# Fitting a minibinder to an acidic face of RraB

The site on the Sphingomonas ribonuclease E inhibitor RraB posed a mixed chemical problem. Across a helix and neighbouring strands, aromatic side chains that prefer burial lay among carboxylates that are costly to take out of water. A 75-residue helical minibinder had to accommodate both.

Target sequence: MPNQPNTPIDEARFEAEWEQDQELLAQLAANGDVATIARTVDVSFIGREQALEVLAEAAEDLGFEFGQFVPDEDAEEEGQWRLDLDIVQTIEPEAVKALTRKCLEIEATYSGVEYDGWGCMATTGAND

Starting binder: LPEEEKVIIKNLRFMLEILERQMEKFKDNGEILEEVIENYEDVEEFIREIENGEAEEVSERYEMFKMRLRAILHQ

Every structure and binding outcome here was computed, with nothing measured experimentally.

The binder's first helix supplied most of the interface, running from V7, beside target V70, P71 and W81, to R21, beside target E60. Its third helix and tail reached target E65, Q68 and D86. Each mutant was made from, and compared with, the best design so far, called the parent sequence.

## N11L and F14Y

N11L with F14Y was a large predicted regression from the parent sequence. In the first helix, binder N11 had hydrogen-bonded to the backbone of target F69, while binder F14 lay against target A56 and F66. The mutant could not be placed reliably. Leucine's side chain cannot hydrogen-bond and tyrosine adds a hydroxyl, so either could have been responsible.

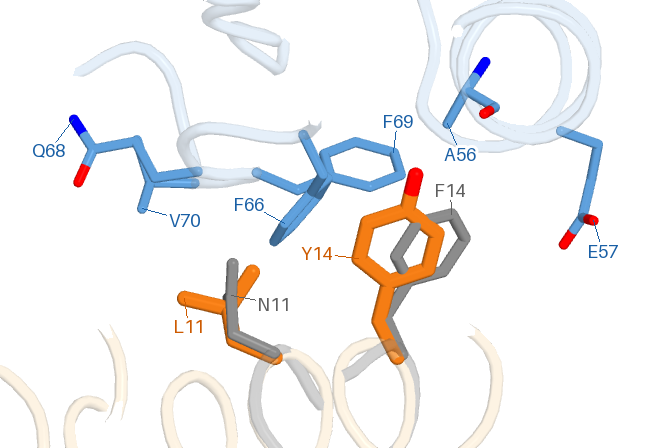
N11L and F14Y overlaid on the parent pose, with old side chains gray, new ones orange and target residues, including A56, F66 and F69, blue. Throughout, dashed lines are the polar contacts of just the one model drawn; the description keeps to bonds found in a majority of the models.

## R70K

R70K was predicted to strengthen binding and was carried forward. In the third helix, arginine had formed a salt bridge with target D86. Lysine kept it, added another with target E65 and hydrogen-bonded to the backbone of target F66. Its compact charged tip apparently suited this cluster, outweighing a lost contact between binder V7 and target W81.

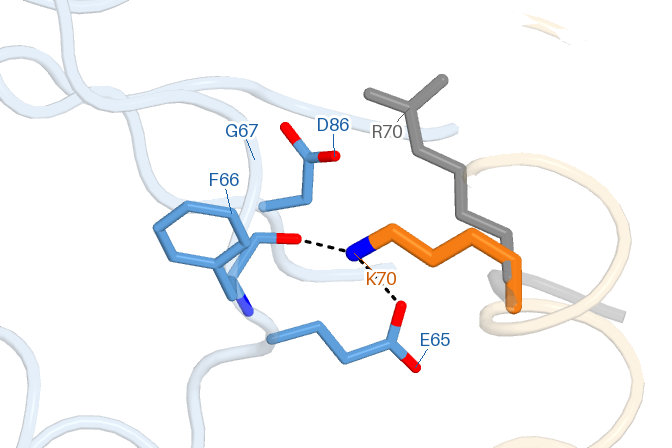
R70K beside target E65, F66, G67 and D86.

## N11F, E17R, I18M and K70V

Following N11F, E17R, I18M and K70V, the binder was expected to bind far more weakly, and its pose was uncertain. Although E17R removed a like-charge pairing with target E57, the mutant gave up the polar groups of binder N11 and K70 and altered I18, which had touched target F66.

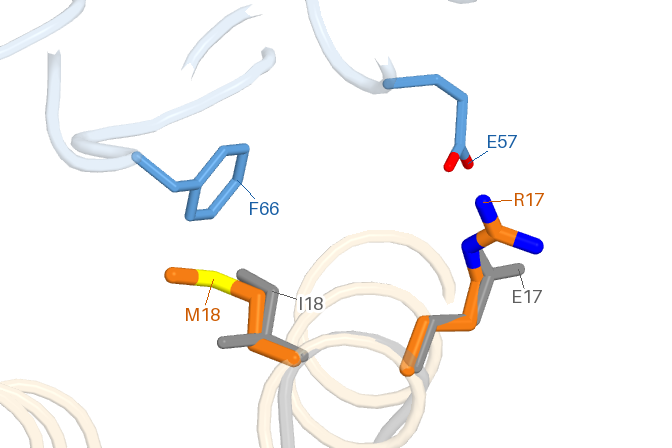
E17R and I18M overlaid on the parent pose near target E57 and F66.

## V7Y and E17K

The mutant carrying V7Y and E17K showed greatly diminished predicted binding, with no dependable placement. Binder V7 had rested against target V70 and P71, where tyrosine may have been too bulky. Its effect could not be separated from the charge reversal near target E57.

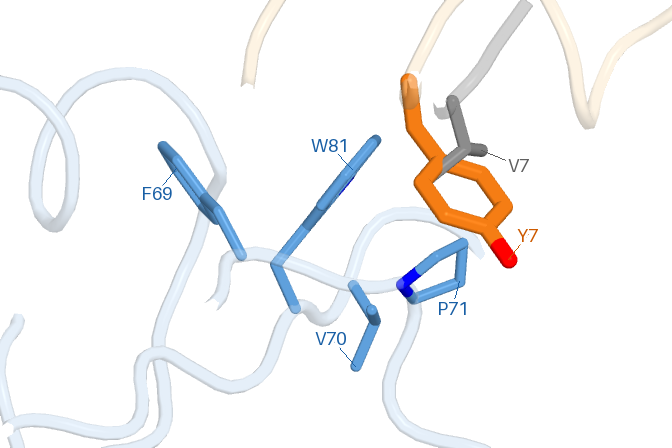
V7Y beside target F69, V70, P71 and W81.

## R21N

With R21N, the binder ranked far below the parent sequence in predicted binding. In the parent, this first-helix arginine bridged to target E57 and E60; the mutant had no trustworthy pose. Short, neutral asparagine probably lacked both the reach and the charge to replace it.

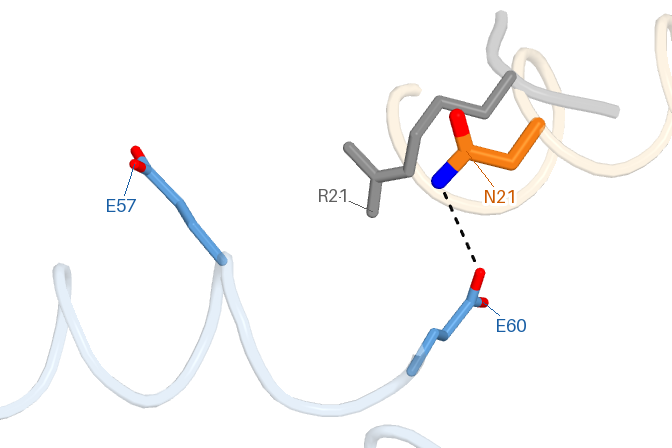
R21N beside target E57 and E60.

## E17H

E17H gave a binder modelled as looser than the parent sequence. Glutamate had sat near the like charge of target E57, whereas histidine made no lasting contact. Relieving repulsion would ordinarily help, so the contacts did not explain this loss.

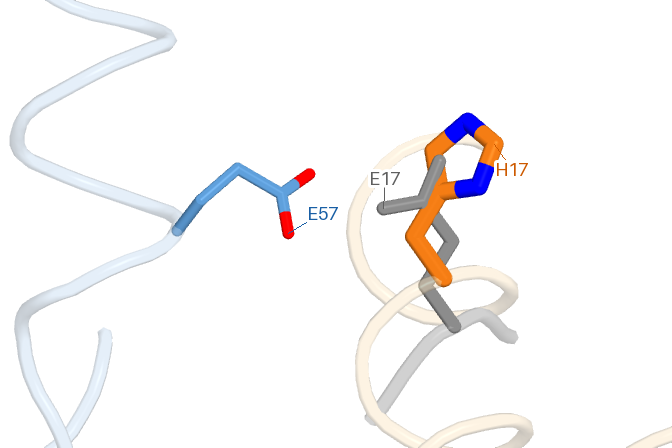
E17H beside target E57.

## K10H, F14H, I18V and K66N

Together, K10H, F14H, I18V and K66N marked a steep computed regression and left the pose unresolved. Binder K10 had paired with target E49 and E53, which mostly neutral histidine would do poorly. Binder F14 and I18 had both covered target F66, while binder K66 only grazed the target. Lost charge and poorer packing were both plausible causes.

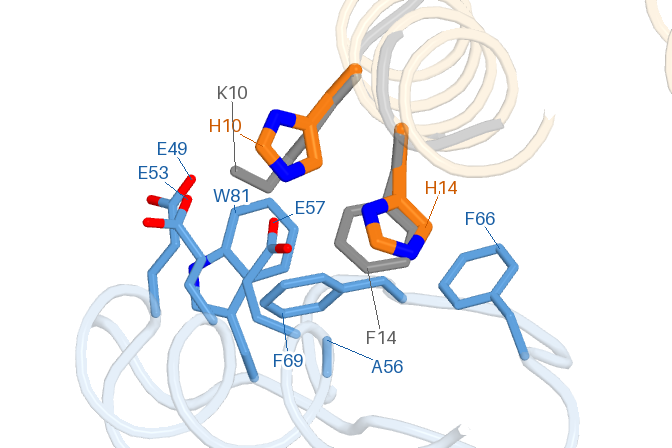
K10H and F14H overlaid on the parent pose near target E49, E53, A56, F66 and W81.

## K10I, N11Q, E17I and L73N

The combination of K10I, N11Q, E17I and L73N was predicted to weaken binding severely, and no convincing complex emerged. Isoleucine could not reproduce binder K10's salt bridges, making that mutation a suspect. However, the others changed side chains facing target F69, E57 and, marginally, E65, so the cause stayed open.

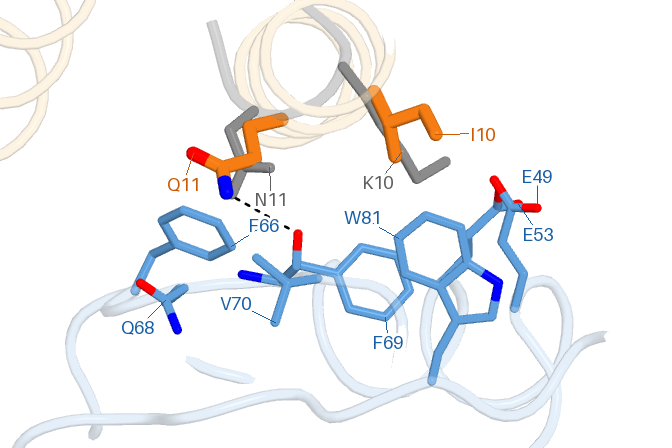
K10I and N11Q beside target E49, E53, F69 and W81.

## Q22R

Following Q22R, the binder was expected to hold the target more strongly, and the mutation was kept. This first-helix glutamine had only brushed target E60, but arginine formed a salt bridge with it. A longer, positive side chain seemed to make use of an acid already nearby.

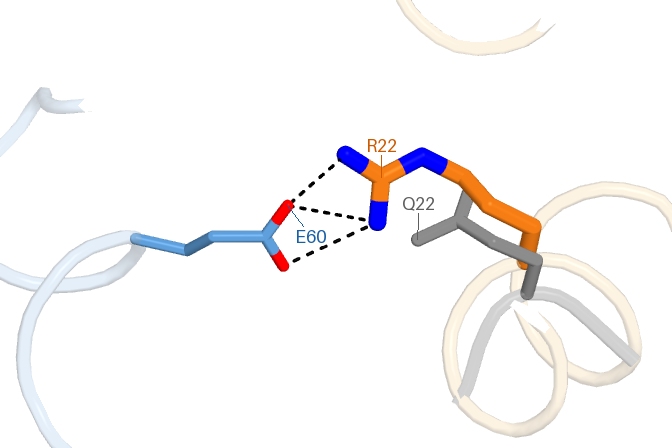
Q22R beside target E60.

## R21L

In mutant R21L, predicted binding was sharply diminished. Leucine could not maintain the salt bridge to target E60, and the binder had no reliable placement. Even with binder R22 next door, position 21 appeared to need its own positive charge.

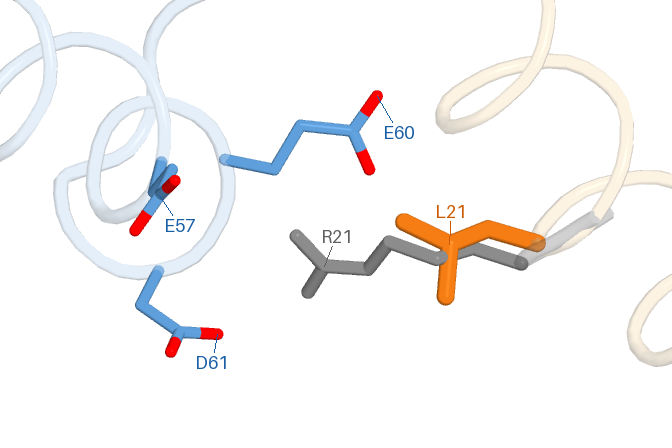
R21L beside target E57, E60 and D61.

## F14I and V36I

With F14I and V36I, predicted binding fell far below that of the parent sequence. Binder I14 touched target A56, F66 and F69, as phenylalanine had, and position 36 in the second helix made no steady contact before or after. Binder N11 and M15 gained contact with target F66, and binder H74 with target E65, but binder R21 lost its bridge to target E60. That loss may have outweighed the added packing.

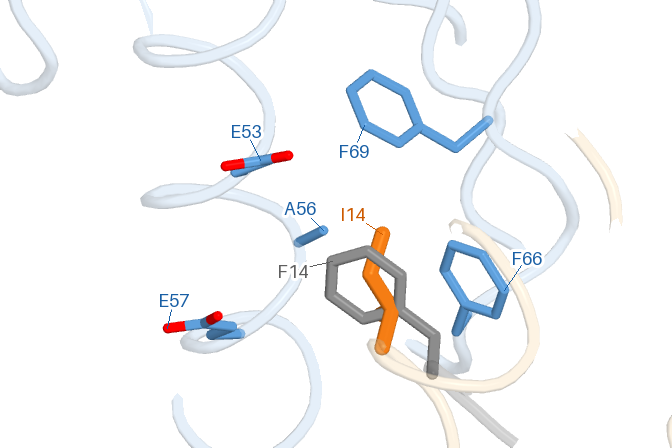
F14I beside target A56, F66 and F69.

## R21K and K66F

R21K with K66F was modelled as tighter and became the parent sequence. Lysine preserved the salt bridge to target E60. In the third helix, binder K66 had scarcely reached target Q68, whereas phenylalanine settled against target G67; binder N11 also gained contact with target F66. Glycine leaves backbone exposed for a ring to cover, a plausible benefit, although neither mutation was tested alone.

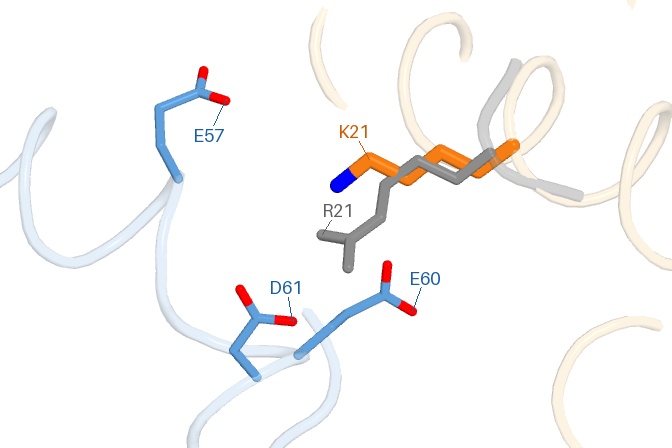
R21K beside target E57, E60 and D61.

## E3M, F14I, M15I and E17V

E3M, F14I, M15I and E17V brought a predicted improvement, and all were carried forward. Binder position 3 still made no steady contact, and I14 retained phenylalanine's partners. Binder I15 newly touched target F66, while V17 replaced repulsion with packing at target E57. Binder V7 regained target W81, and binder K21 exchanged target E60 for a bridge to D61 and a hydrogen bond to the E57 backbone.

F14I had now appeared in both a losing and a winning mutant, a reminder that a group's outcome cannot be assigned to each member.

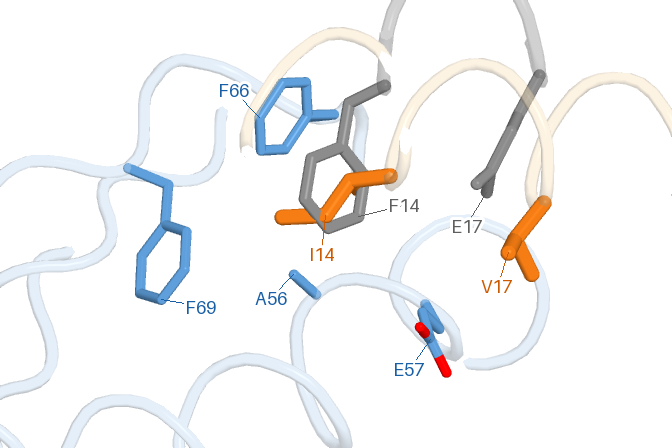
F14I and E17V beside target A56, E57, F66 and F69.

## V17R and K70L

V17R with K70L was predicted to weaken binding. Binder R17 lay against target E57, as valine had, without forming a salt bridge. Binder L70 still touched target E65 but lost the bridges to E65 and D86 and the backbone hydrogen bond, probably the greater cost.

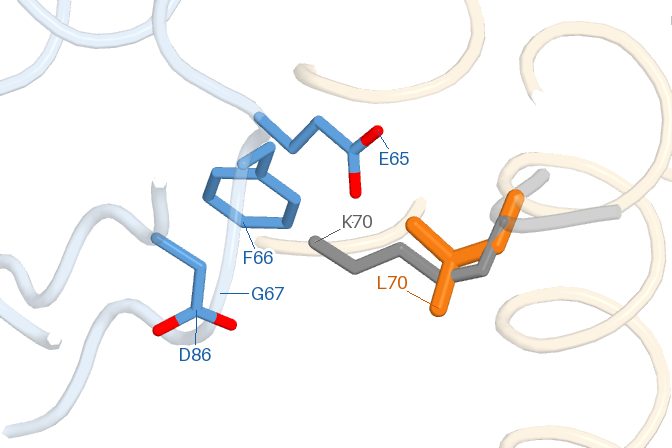
K70L beside target E65, F66, G67 and D86.

## K10L and N11D

Following K10L and N11D, expected binding was much weaker, and the pose became uncertain. Leucine removed the charge that had paired with target E49 and E53, while aspartate replaced the amide bonded to the backbone of target F69. Both also made the binder more negative, presumably unhelpful against this acidic surface.

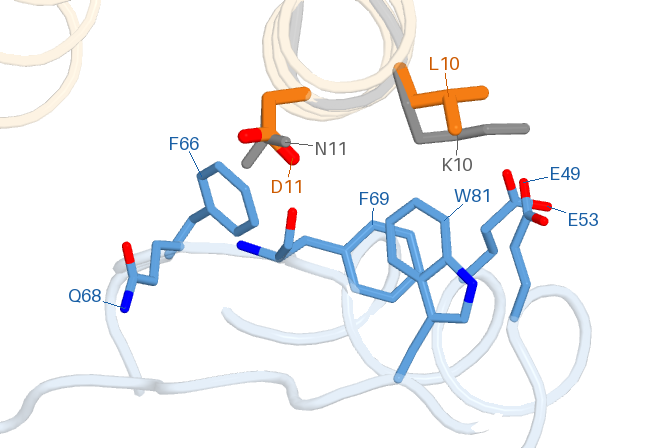
K10L and N11D overlaid on the parent pose near target E49, E53, F69 and W81.

## N11Q and V17T

In the mutant carrying N11Q and V17T, predicted binding was roughly preserved, and the parent sequence was retained. Glutamine kept asparagine's packing against target F66 and F69 and its backbone hydrogen bond. Threonine, shaped much like valine, still touched target E57. This tolerance suggested that N11Q was not the main fault in the earlier mutant containing it.

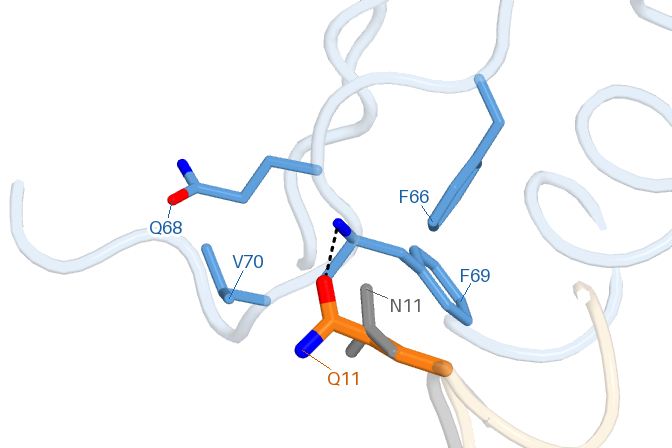
N11Q beside target F66, Q68, F69 and V70.

## K70Y

With K70Y, the binder ranked below the parent sequence in computed binding. Tyrosine lay against target E65 but made neither lysine's salt bridges nor its backbone hydrogen bond, and binder K10 lost contact with target W81. As with leucine, packing seemed a poor substitute for the ammonium group.

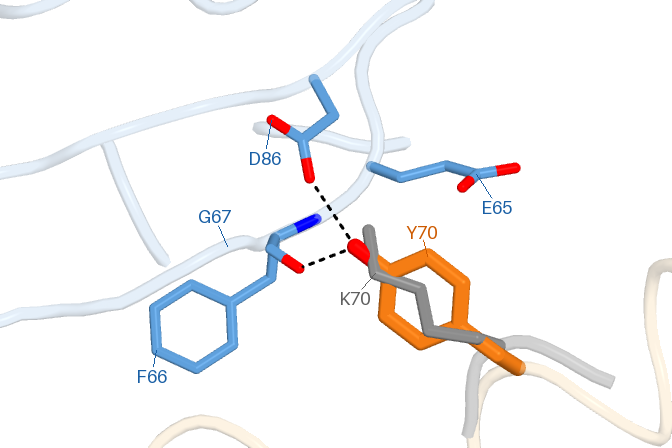
K70Y beside target E65, F66, G67 and D86.

## What the predictions favored

The best design carried E3M, F14I, M15I, E17V, R21K, Q22R, K66F and R70K. It had a confidently modelled interface and far better predicted binding than the start.

Final binder: LPMEEKVIIKNLRIILVILEKRMEKFKDNGEILEEVIENYEDVEEFIREIENGEAEEVSERYEMFFMRLKAILHQ

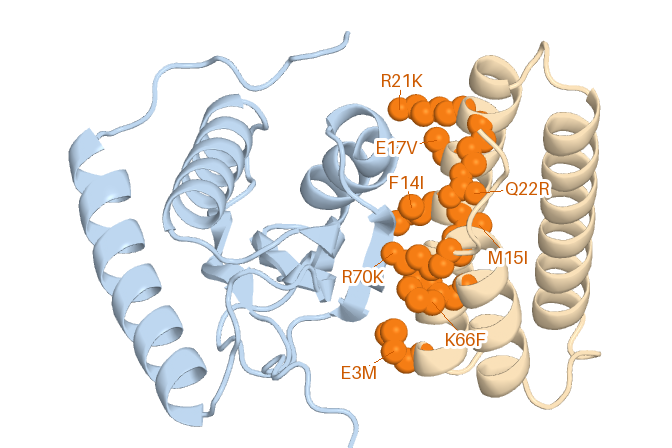
The final complex, with the target pale blue, the binder pale orange and side chains that differ from the start as orange spheres.

The predictions favored a nonpolar centre, with binder I14, I15, I18 and F66 around target F66, and binder V7 against target V70, P71 and W81, though their individual contributions were not isolated. An amide at binder position 11 suited the backbone of target F69, and valine or threonine fitted at binder position 17.

Around that centre, they favored well-placed positive charges: binder K10 for target E49 and E53, lysine or arginine at binder position 21 for target E60 or D61, binder R22 for target E60, and binder K70 for target E65 and D86. Adding positive charge was no general remedy, since no mutant with lysine or arginine at position 17 improved, although each carried other mutations. The changes to avoid were removing the charge at binder positions 21 and 70 and, on the less direct evidence of combined mutations, losing K10 or the amide at position 11.